# Substitutions in a nanobody against a stress-response A/B barrel protein

The target, a stress-response A/B barrel domain-containing protein from Bacillota: MKHIVLIKLKERTEENQSAVAGILKKMNVLTIPYVHSFYVGEDFLNSDRSYDVLLEVDLDKNDLEKYASNPFHLMIKKEFAPYMDHSVTIDVD

The starting nanobody: QVQLVESGGGLVQAGGSLRLSCAASGSLSKTGITGWYRQAPGKQRELVAAITYRGNTAYADSVKGRFTLSRDNAKNTVYLQMNSLKPEDTAVYYCNVFDDGDYWGQGTQVTVSS

The two are predicted to dock like this:
Amino acid sequence: MKHIVLIKLKERTEENQSAVAGILKKMNVLTIPYVHSFYVGEDFLNSDRSYDVLLEVDLDKNDLEKYASNPFHLMIKKEFAPYMDHSVTIDVD
Amino acid sequence: QVQLVESGGGLVQAGGSLRLSCAASGSLSKTGITGWYRQAPGKQRELVAAITYRGNTAYADSVKGRFTLSRDNAKNTVYLQMNSLKPEDTAVYYCNVFDDGDYWGQGTQVTVSS
């Protein structure tokens, strides 16, 4: 399944967008063993309807709670929280 | 380009304490993460603790409550305080920095005798 997060920044700048994307990309090297892949994207359009950073997590549906409570995942969320205004999520097969 | 120098390993009895240091040359970016990994003989290297640029920390369940990370930004050094050590903590401990590249120290041996 895919767990997809769209992040809206408090201040949309190239520096802030790149910082959050860079922080999120560390998820790949933290070796969360039951996650199949991470994808991080930076929005380029910056329209009135745009969000600023995309996170896509590919994992088994049964591992979602383990992912949500993983201490290294939570550390990453704390690290970028000062940049974040809000986020929205979707979970799909 | 980052070079990492680890220190503080050694031999200690169970229940004892050690403090590991990881000194980095150069500056880390705002996205850099410093981790402590360990590898026991015949086992895979495992992440035991990590600290972010902003000082957020996380610990593997096996060391939570016993190990504490701290950072001295002026010295560009990360410390791992290891308390209540157990024989199962015996391993080579590696400092890792993931930033614009993946950087590893040479490792420091920690041996906990029963």
């Amino acid at each position: 399944m895919k767990h997809i997060v769209l992040i809206k920044l408090k201040e949309r700048t190239e520096e802030n967008q790149s910082a959050v994307a860079g922080i999120l990309k560390k998820m790949n090297v933290l070796t969360i063993p039951y996650v199949h892949s991470f994808y991080v994207g930076e929005d380029f359009l910056n329209s009135d309807r745009s969000y600023d950073v995309l996170l896509e997590v590919d994992l088994d549906k049964n591992d979602l709670e383990k992912y949500a409570s993983n201490p290294f995942h939570l550390m990453i969320k704390k690290e970028f929280a000062p940049y974040m205004d809000h986020s929205v999520t979707i979970d799909v097969d | 380009q980052v070079q990492l120098v680890e220190s503080g390993g050694g031999l200690v009895q169970a229940g004892g304490s050690l403090r590991l240091s990881c000194a980095a040359s150069g500056s880390l970016s705002k996205t850099g993460i410093t981790g402590w990994y360990r590898q026991a003989p015949g086992k895979q290297r495992e992440l035991v603790a990590a600290i972010t640029y902003r000082g957020n920390t996380a610990y593997a369940d096996s060391v939570k409550g016993r190990f504490t990370l701290s950072r001295d930004n002026a010295k560009n050094t990360v410390y791992l305080q290891m308390n209540s050590l157990k024989p199962e903590d015996t391993a080579v401990y590696y400092c890792n920095v993931f930033d614009d590249g993946d950087y590893w120290g040479q490792g420091t041996q920690v041996t906990v005798s029963s």

The site spans two helical stretches of the target, one bearing Ala19, Ile23 and Lys26, the other running from Pro71 to Pro82, plus loop residues Val29 and Leu30. The binder's CDR1 and CDR3 approach the first stretch, and CDR2 lies along the second. Numbering is sequential along each chain, rather than by an antibody scheme.

All structures and binding effects here are computed, and none is measured. Each candidate carries substitutions in the binder and is compared with the parent sequence, the best design up to that point.

## Ile33→Tyr/Arg54→His

Q: Ile33 packs on the target's Lys26 and Met75, and Arg54 on its Glu79 and Pro82. A colleague expects Ile33→Tyr/Arg54→His to bind more poorly. Do the predictions agree?

A: Yes, predicted binding is weaker. Tyr33 loses Met75, and His54 hydrogen-bonds to Glu79 but loses Pro82. Either change could be responsible.

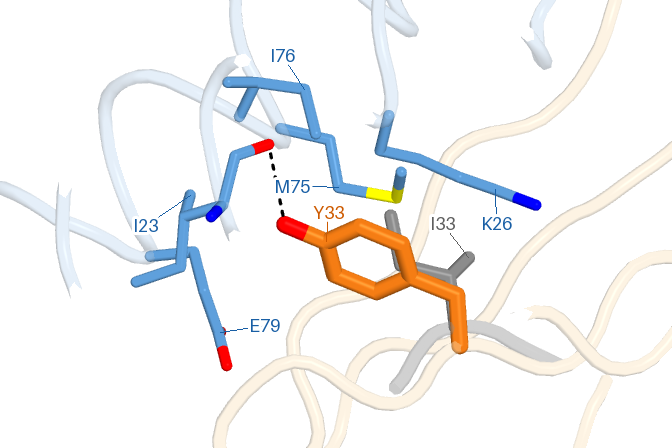
Ile33→Tyr near Lys26 and Met75, with the old side chain gray, the new one orange and target residues blue. These views use one predicted model apiece and draw its polar contacts as dashes; the description keeps to bonds found in a majority of the models.

## Gly55→His/Asn56→Glu

Q: Gly55 has no steady contact, while Asn56 packs on the target's Lys78 and hydrogen-bonds to Glu79. Would Gly55→His/Asn56→Glu hurt the grip?

A: Yes, predicted binding falls sharply, and no reliable pose emerges. Glu56 may repel Glu79, or the loop may need glycine's flexibility.

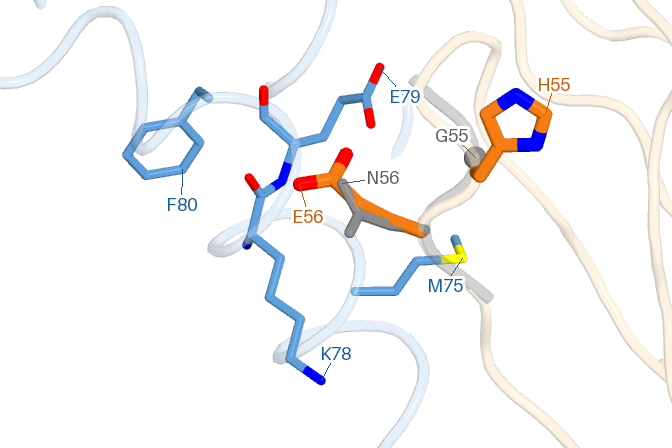
Gly55→His/Asn56→Glu laid onto the parent's pose, near target Lys78 and Glu79.

## Gly32→Gln/Ala50→Val

Q: Gly32 grazes the target's Lys26, and Ala50 sits against Phe72 and Met75. Is Gly32→Gln/Ala50→Val stronger, weaker or unchanged?

A: Far weaker by prediction, with the binder's placement uncertain. Both substitutions add bulk, so crowding at either position is plausible.

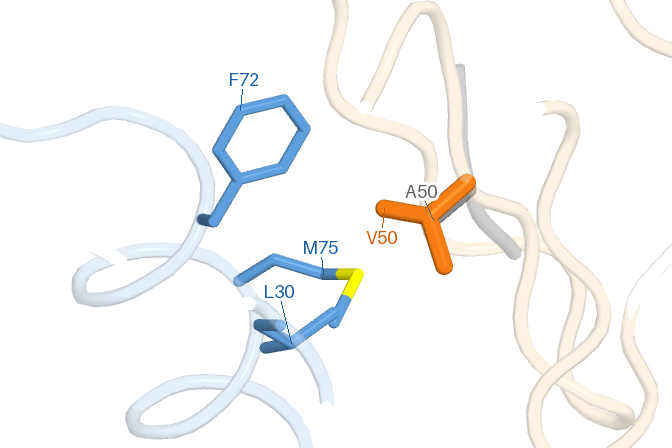
Ala50→Val beside target Leu30, Phe72 and Met75.

## Asn56→Phe/Phe98→Leu

Q: Asn56 meets the target's Lys78 and Glu79, and Phe98 its Lys26 and Val29. Which way does Asn56→Phe/Phe98→Leu push binding?

A: Upward, in the prediction, and this becomes the parent sequence. Phe56 gives up the hydrogen bond and packs on Lys78 and Glu79, while Leu98 keeps only Lys26. Nearby contacts shift, with binder Ile33 gaining Phe72 and Tyr37 replacing Leu47 against target Leu30. The ring may suit the carbon stems of the charged side chains, though neither substitution is isolated.

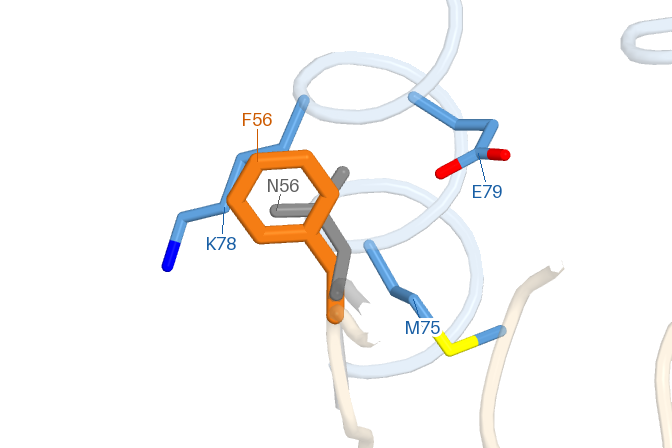
Asn56→Phe beside target Met75, Lys78 and Glu79.

## Gly32→Ser/Arg54→Lys

Q: Gly32 brushes the target's Lys26, while Arg54 hydrogen-bonds to Glu79 and rests on Pro82. Is it true that Gly32→Ser/Arg54→Lys binds more poorly?

A: Yes, according to the prediction. Ser32 makes no lasting contact, Lys54 only skims Glu79, and binder Thr31 loses the target's Gly22 and Ile23. Positive charge alone may not replace arginine, although Ser32 could also be disturbing CDR1.

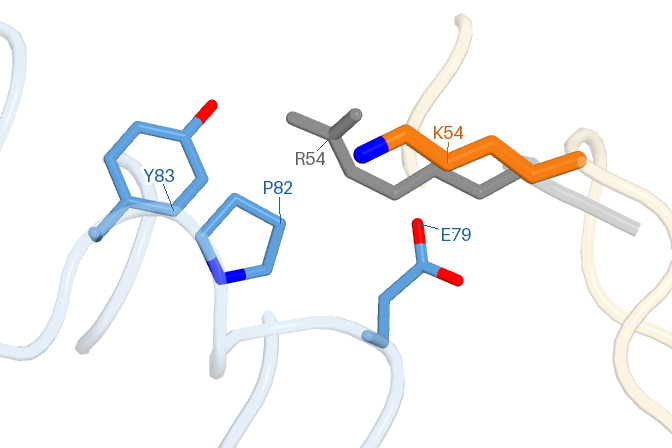
Arg54→Lys beside target Glu79, Pro82 and Tyr83.

## Ala58→Trp

Q: Ala58 touches the target's Pro71 and Met75. Would Ala58→Trp loosen the binder's hold?

A: Yes, the predicted loss is large, and the pose is unresolved. The rigid double ring is probably too bulky to fit against this helix.

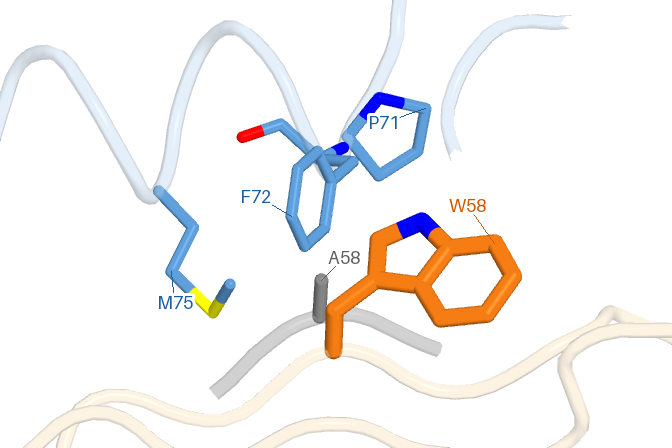
Ala58→Trp beside target Pro71, Phe72 and Met75.

## Asp102→Glu

Q: Asp102, in CDR3, has no consistent partner on the target. Where does Asp102→Glu belong: stronger, weaker or no change?

A: No change is predicted, so the parent sequence stays. Glu102 just reaches target Val29, and gains and losses of packing around Leu30 and Phe72 seem to cancel.

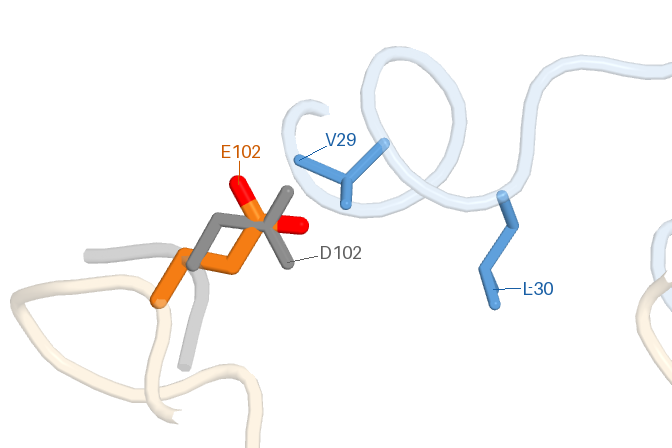
Asp102→Glu near target Val29 and Leu30.

## Thr52→Asn

Q: Thr52 packs on the target's Met75 and Glu79 and hydrogen-bonds to the latter. In which direction does Thr52→Asn move binding?

A: Steeply downward, as modelled, leaving no trustworthy pose. Threonine offers a hydroxyl and a methyl on one compact branch, a combination that asparagine's longer amide probably cannot imitate.

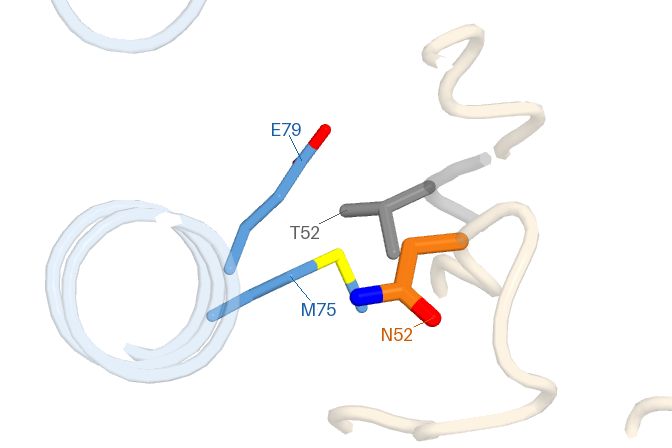
Thr52→Asn beside target Met75 and Glu79.

## Thr31→Glu/Arg54→Leu

Q: Binder Thr31 packs on the target's Ala19, Gly22 and Ile23 and hydrogen-bonds to Lys26, while Arg54 engages Glu79 and Pro82. My colleague thinks Thr31→Glu/Arg54→Leu binds more poorly. What is your opinion?

A: Predicted binding is indeed much poorer. Glu31 loses Ile23 and the side-chain hydrogen bond to Lys26, despite its complementary charge, and Leu54 loses Pro82. Both keep their backbone hydrogen bonds, suggesting that side-chain fit matters at one position or both.

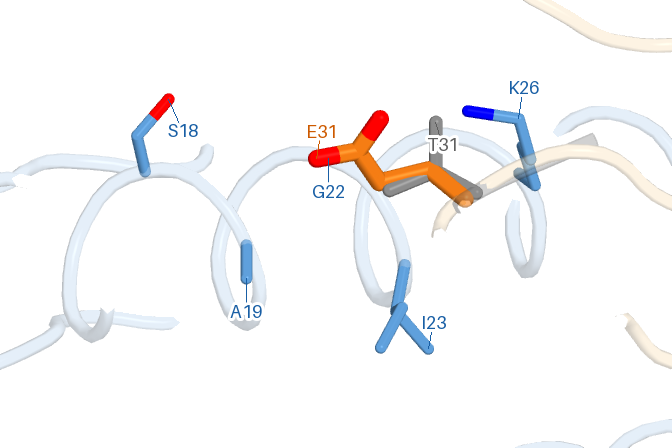
Thr31→Glu beside target Ala19, Gly22, Ile23 and Lys26.

## Phe56→Asp/Leu98→Phe

Q: Phe56 lies on the target's Lys78 and Glu79, and Leu98 on Lys26. Would Phe56→Asp/Leu98→Phe weaken the grip?

A: Yes, greatly, in a prediction that gives no dependable pose. The starting design accommodates Phe98, so suspicion falls on Asp56, which removes the ring and puts an acid near Glu79.

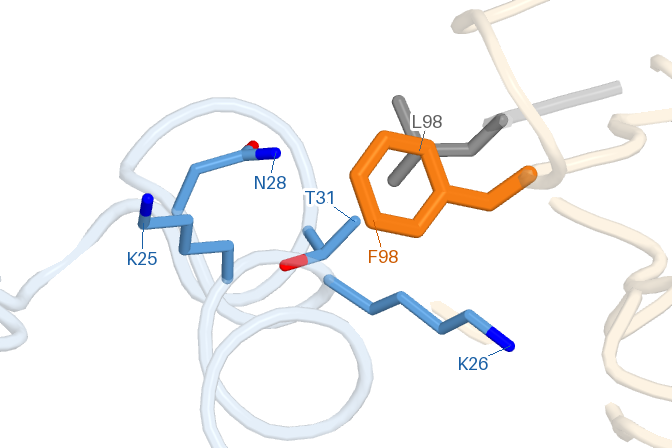
Leu98→Phe near target Lys25, Lys26 and Asn28.

## Leu98→Ile

Q: Leu98 packs on the target's Lys26. Does Leu98→Ile give a stronger binder, a weaker one or no change?

A: A weaker one is predicted. Ile98 still packs on Lys26, so the contacts do not explain it. Branching closer to the backbone may fit less well.

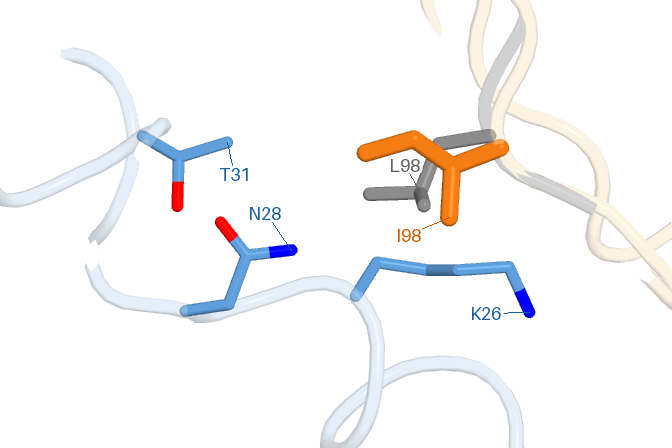
Leu98→Ile near target Lys26 and Asn28.

## Ala58→Met

Q: Ala58 rests against the target's Pro71 and Met75. Where does Ala58→Met send binding?

A: Upward, by prediction, giving a new parent sequence. Met58 keeps both partners and adds Phe72. Its flexible chain probably fills nonpolar space that alanine leaves open and tryptophan cannot fit.

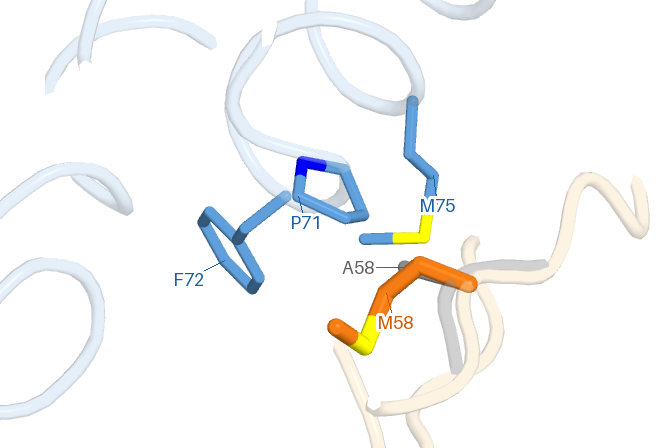
Ala58→Met beside target Pro71, Phe72 and Met75.

## Lys30→Arg/Asp102→Glu

Q: Binder Lys30 grazes the target's Glu79, and Asp102 now grazes its Leu30. Is a colleague justified in expecting poorer binding from Lys30→Arg/Asp102→Glu?

A: No, predicted binding is stronger, and both substitutions enter the parent sequence. Arg30 lightly touches Glu15 as well as Glu79, and Glu102 packs on Leu30. Extra reach may help either residue. Glu102 alone was neutral in an earlier parent, but that does not settle the credit here.

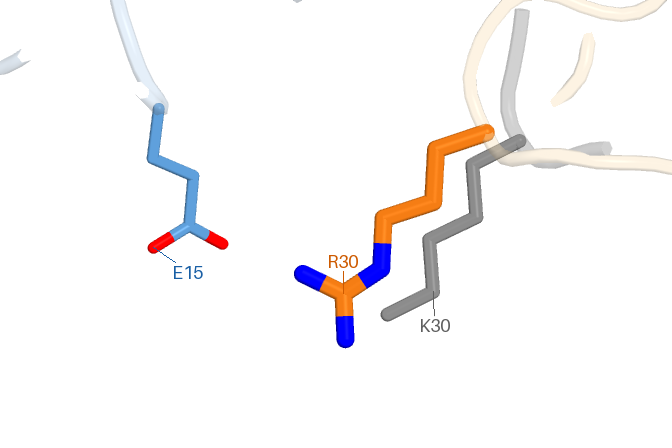
Lys30→Arg near target Glu15.

## Phe56→Tyr

Q: Phe56 covers the target's Lys78 and Glu79. Would Phe56→Tyr hurt binding?

A: No, predicted binding holds steady, and Phe56 stays. Tyr56 packs on the same residues, suggesting that the ring does the work and the hydroxyl adds little.

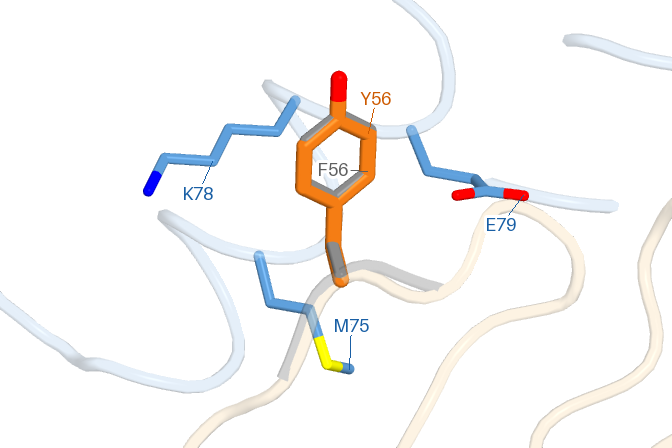
Phe56→Tyr beside target Met75, Lys78 and Glu79.

## Ile33→Val/Gly55→Ser

Q: Ile33 packs on the target's Lys26, Phe72 and Met75, while Gly55 skims Glu79. Which bin suits Ile33→Val/Gly55→Ser: stronger, weaker or no change?

A: No change is predicted, and neither is kept. Val33 loses Met75, and Ser55 has no steady partner. Modest size changes seem tolerable here, and losing Met75 is probably not enough to explain the earlier Tyr33 candidate.

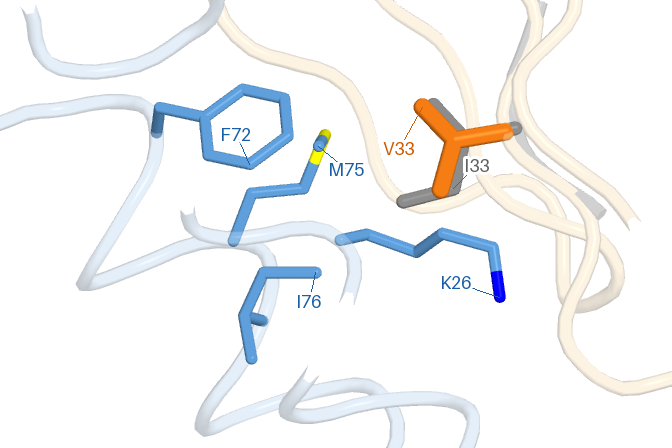
Ile33→Val beside target Lys26, Phe72 and Met75.

## Ile51→Pro/Glu102→Asp

Q: Ile51 hardly touches the target's Met75, and Glu102 packs on Leu30. Which way does Ile51→Pro/Glu102→Asp shift binding?

A: Far downward in the prediction, without a settled pose. Earlier parents tolerate Asp102, so proline is the likelier cause. Lacking a backbone NH, it may distort the strand carrying the binder's Ala50 and Thr52.

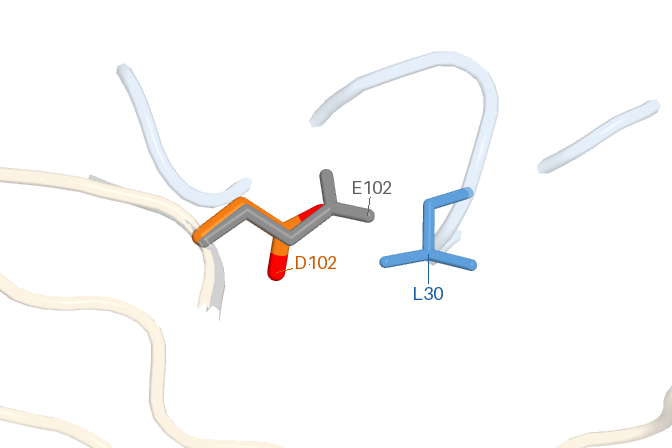
Glu102→Asp laid onto the parent's pose, near target Leu30.

## Arg30→His

Q: Binder Arg30 brushes the target's Glu15 and Glu79. Is it true, as a colleague suspects, that Arg30→His binds more poorly?

A: No, predicted binding is comparable, and Arg30 stays. His30 keeps only the faint Glu79 contact, so reaching Glu15 appears dispensable.

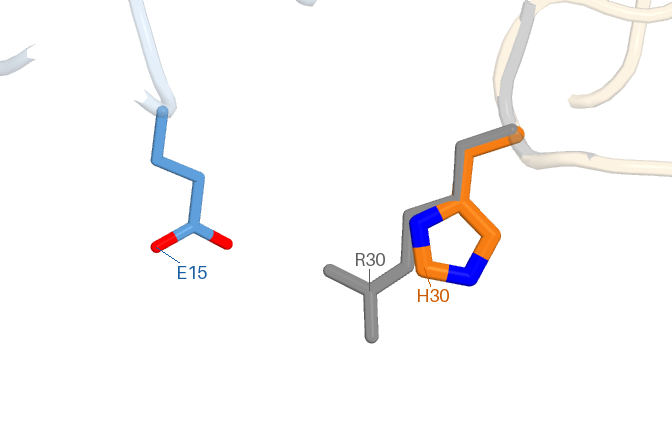
Arg30→His near target Glu15.

## Asp99→Leu

Q: Asp99 makes marginal contact with the target's Lys26. Would Asp99→Leu cost the binder some grip?

A: Yes, weaker binding is predicted, even though Leu99 gains a backbone hydrogen bond to Lys26. Removing a negative charge near that lysine may outweigh the gain.

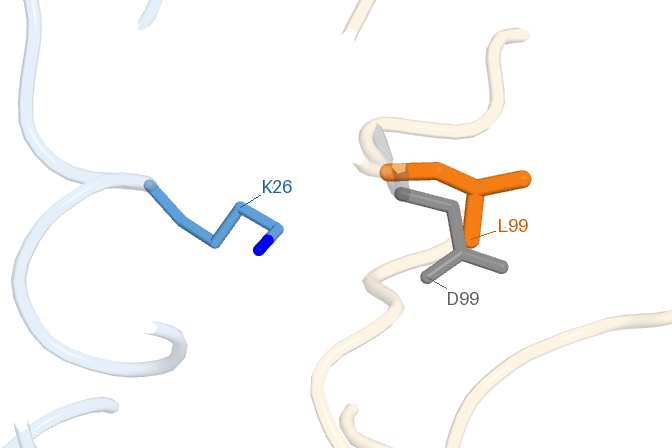
Asp99→Leu near target Lys26.

## Phe56→Trp/Asp99→Tyr

Q: Phe56 packs on the target's Lys78 and Glu79, and Asp99 lies at the edge of Lys26. Is Phe56→Trp/Asp99→Tyr stronger, weaker or unchanged?

A: Much weaker, by prediction. Trp56 keeps only Lys78, Tyr99 merely grazes Lys26, and binder Glu102 loses Leu30. An oversized ring, the missing acid or both may be responsible.

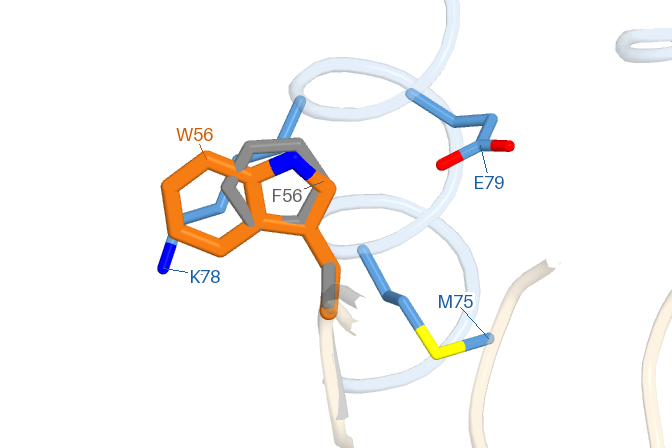
Phe56→Trp beside target Met75, Lys78 and Glu79.

## What this target wants from a binder

The best design carries Lys30→Arg/Asn56→Phe/Ala58→Met/Phe98→Leu/Asp102→Glu. It has a confidently modelled interface and is predicted to bind far better than the start.

Its sequence: QVQLVESGGGLVQAGGSLRLSCAASGSLSRTGITGWYRQAPGKQRELVAAITYRGFTMYADSVKGRFTLSRDNAKNTVYLQMNSLKPEDTAVYYCNVLDDGEYWGQGTQVTVSS

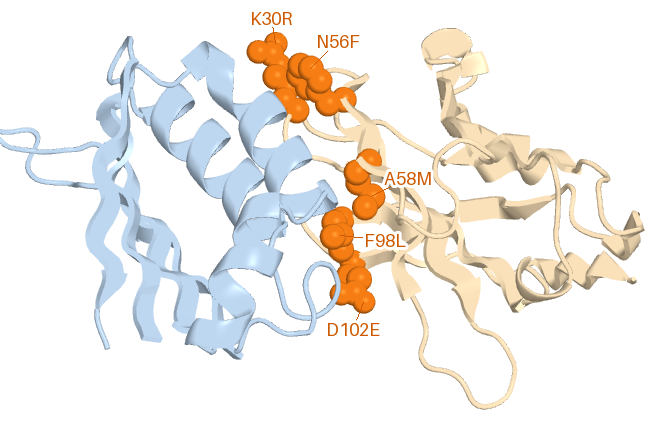
The final complex, with the target pale blue, the binder pale orange and side chains that differ from the start as orange spheres.

The predictions favor closely fitted nonpolar side chains over the target's Pro71, Phe72 and Met75: flexible methionine at binder position 58, isoleucine or valine at 33, and small Ala50. Around target Glu79, they favor hydrogen bonds from Thr52 and the CDR2 backbone, Arg54 reaching to Pro82, and phenylalanine or tyrosine at 56 lying across Lys78 and Glu79.

At the target's Lys26, the favored binder residues are hydrogen-bonding Thr31, Leu98 and acidic Asp99. The binder's Tyr37, Leu98, Glu102 and Trp104 gather around target Leu30, while binder position 30 accepts arginine or histidine.

The predictions argue directly against Trp58, Asn52, Ile98 and Leu99 in the binder. On less certain evidence from paired substitutions, they also discourage acids or tryptophan at 56, proline at 51, added bulk at 32 or 50, and replacing Thr31 or Arg54.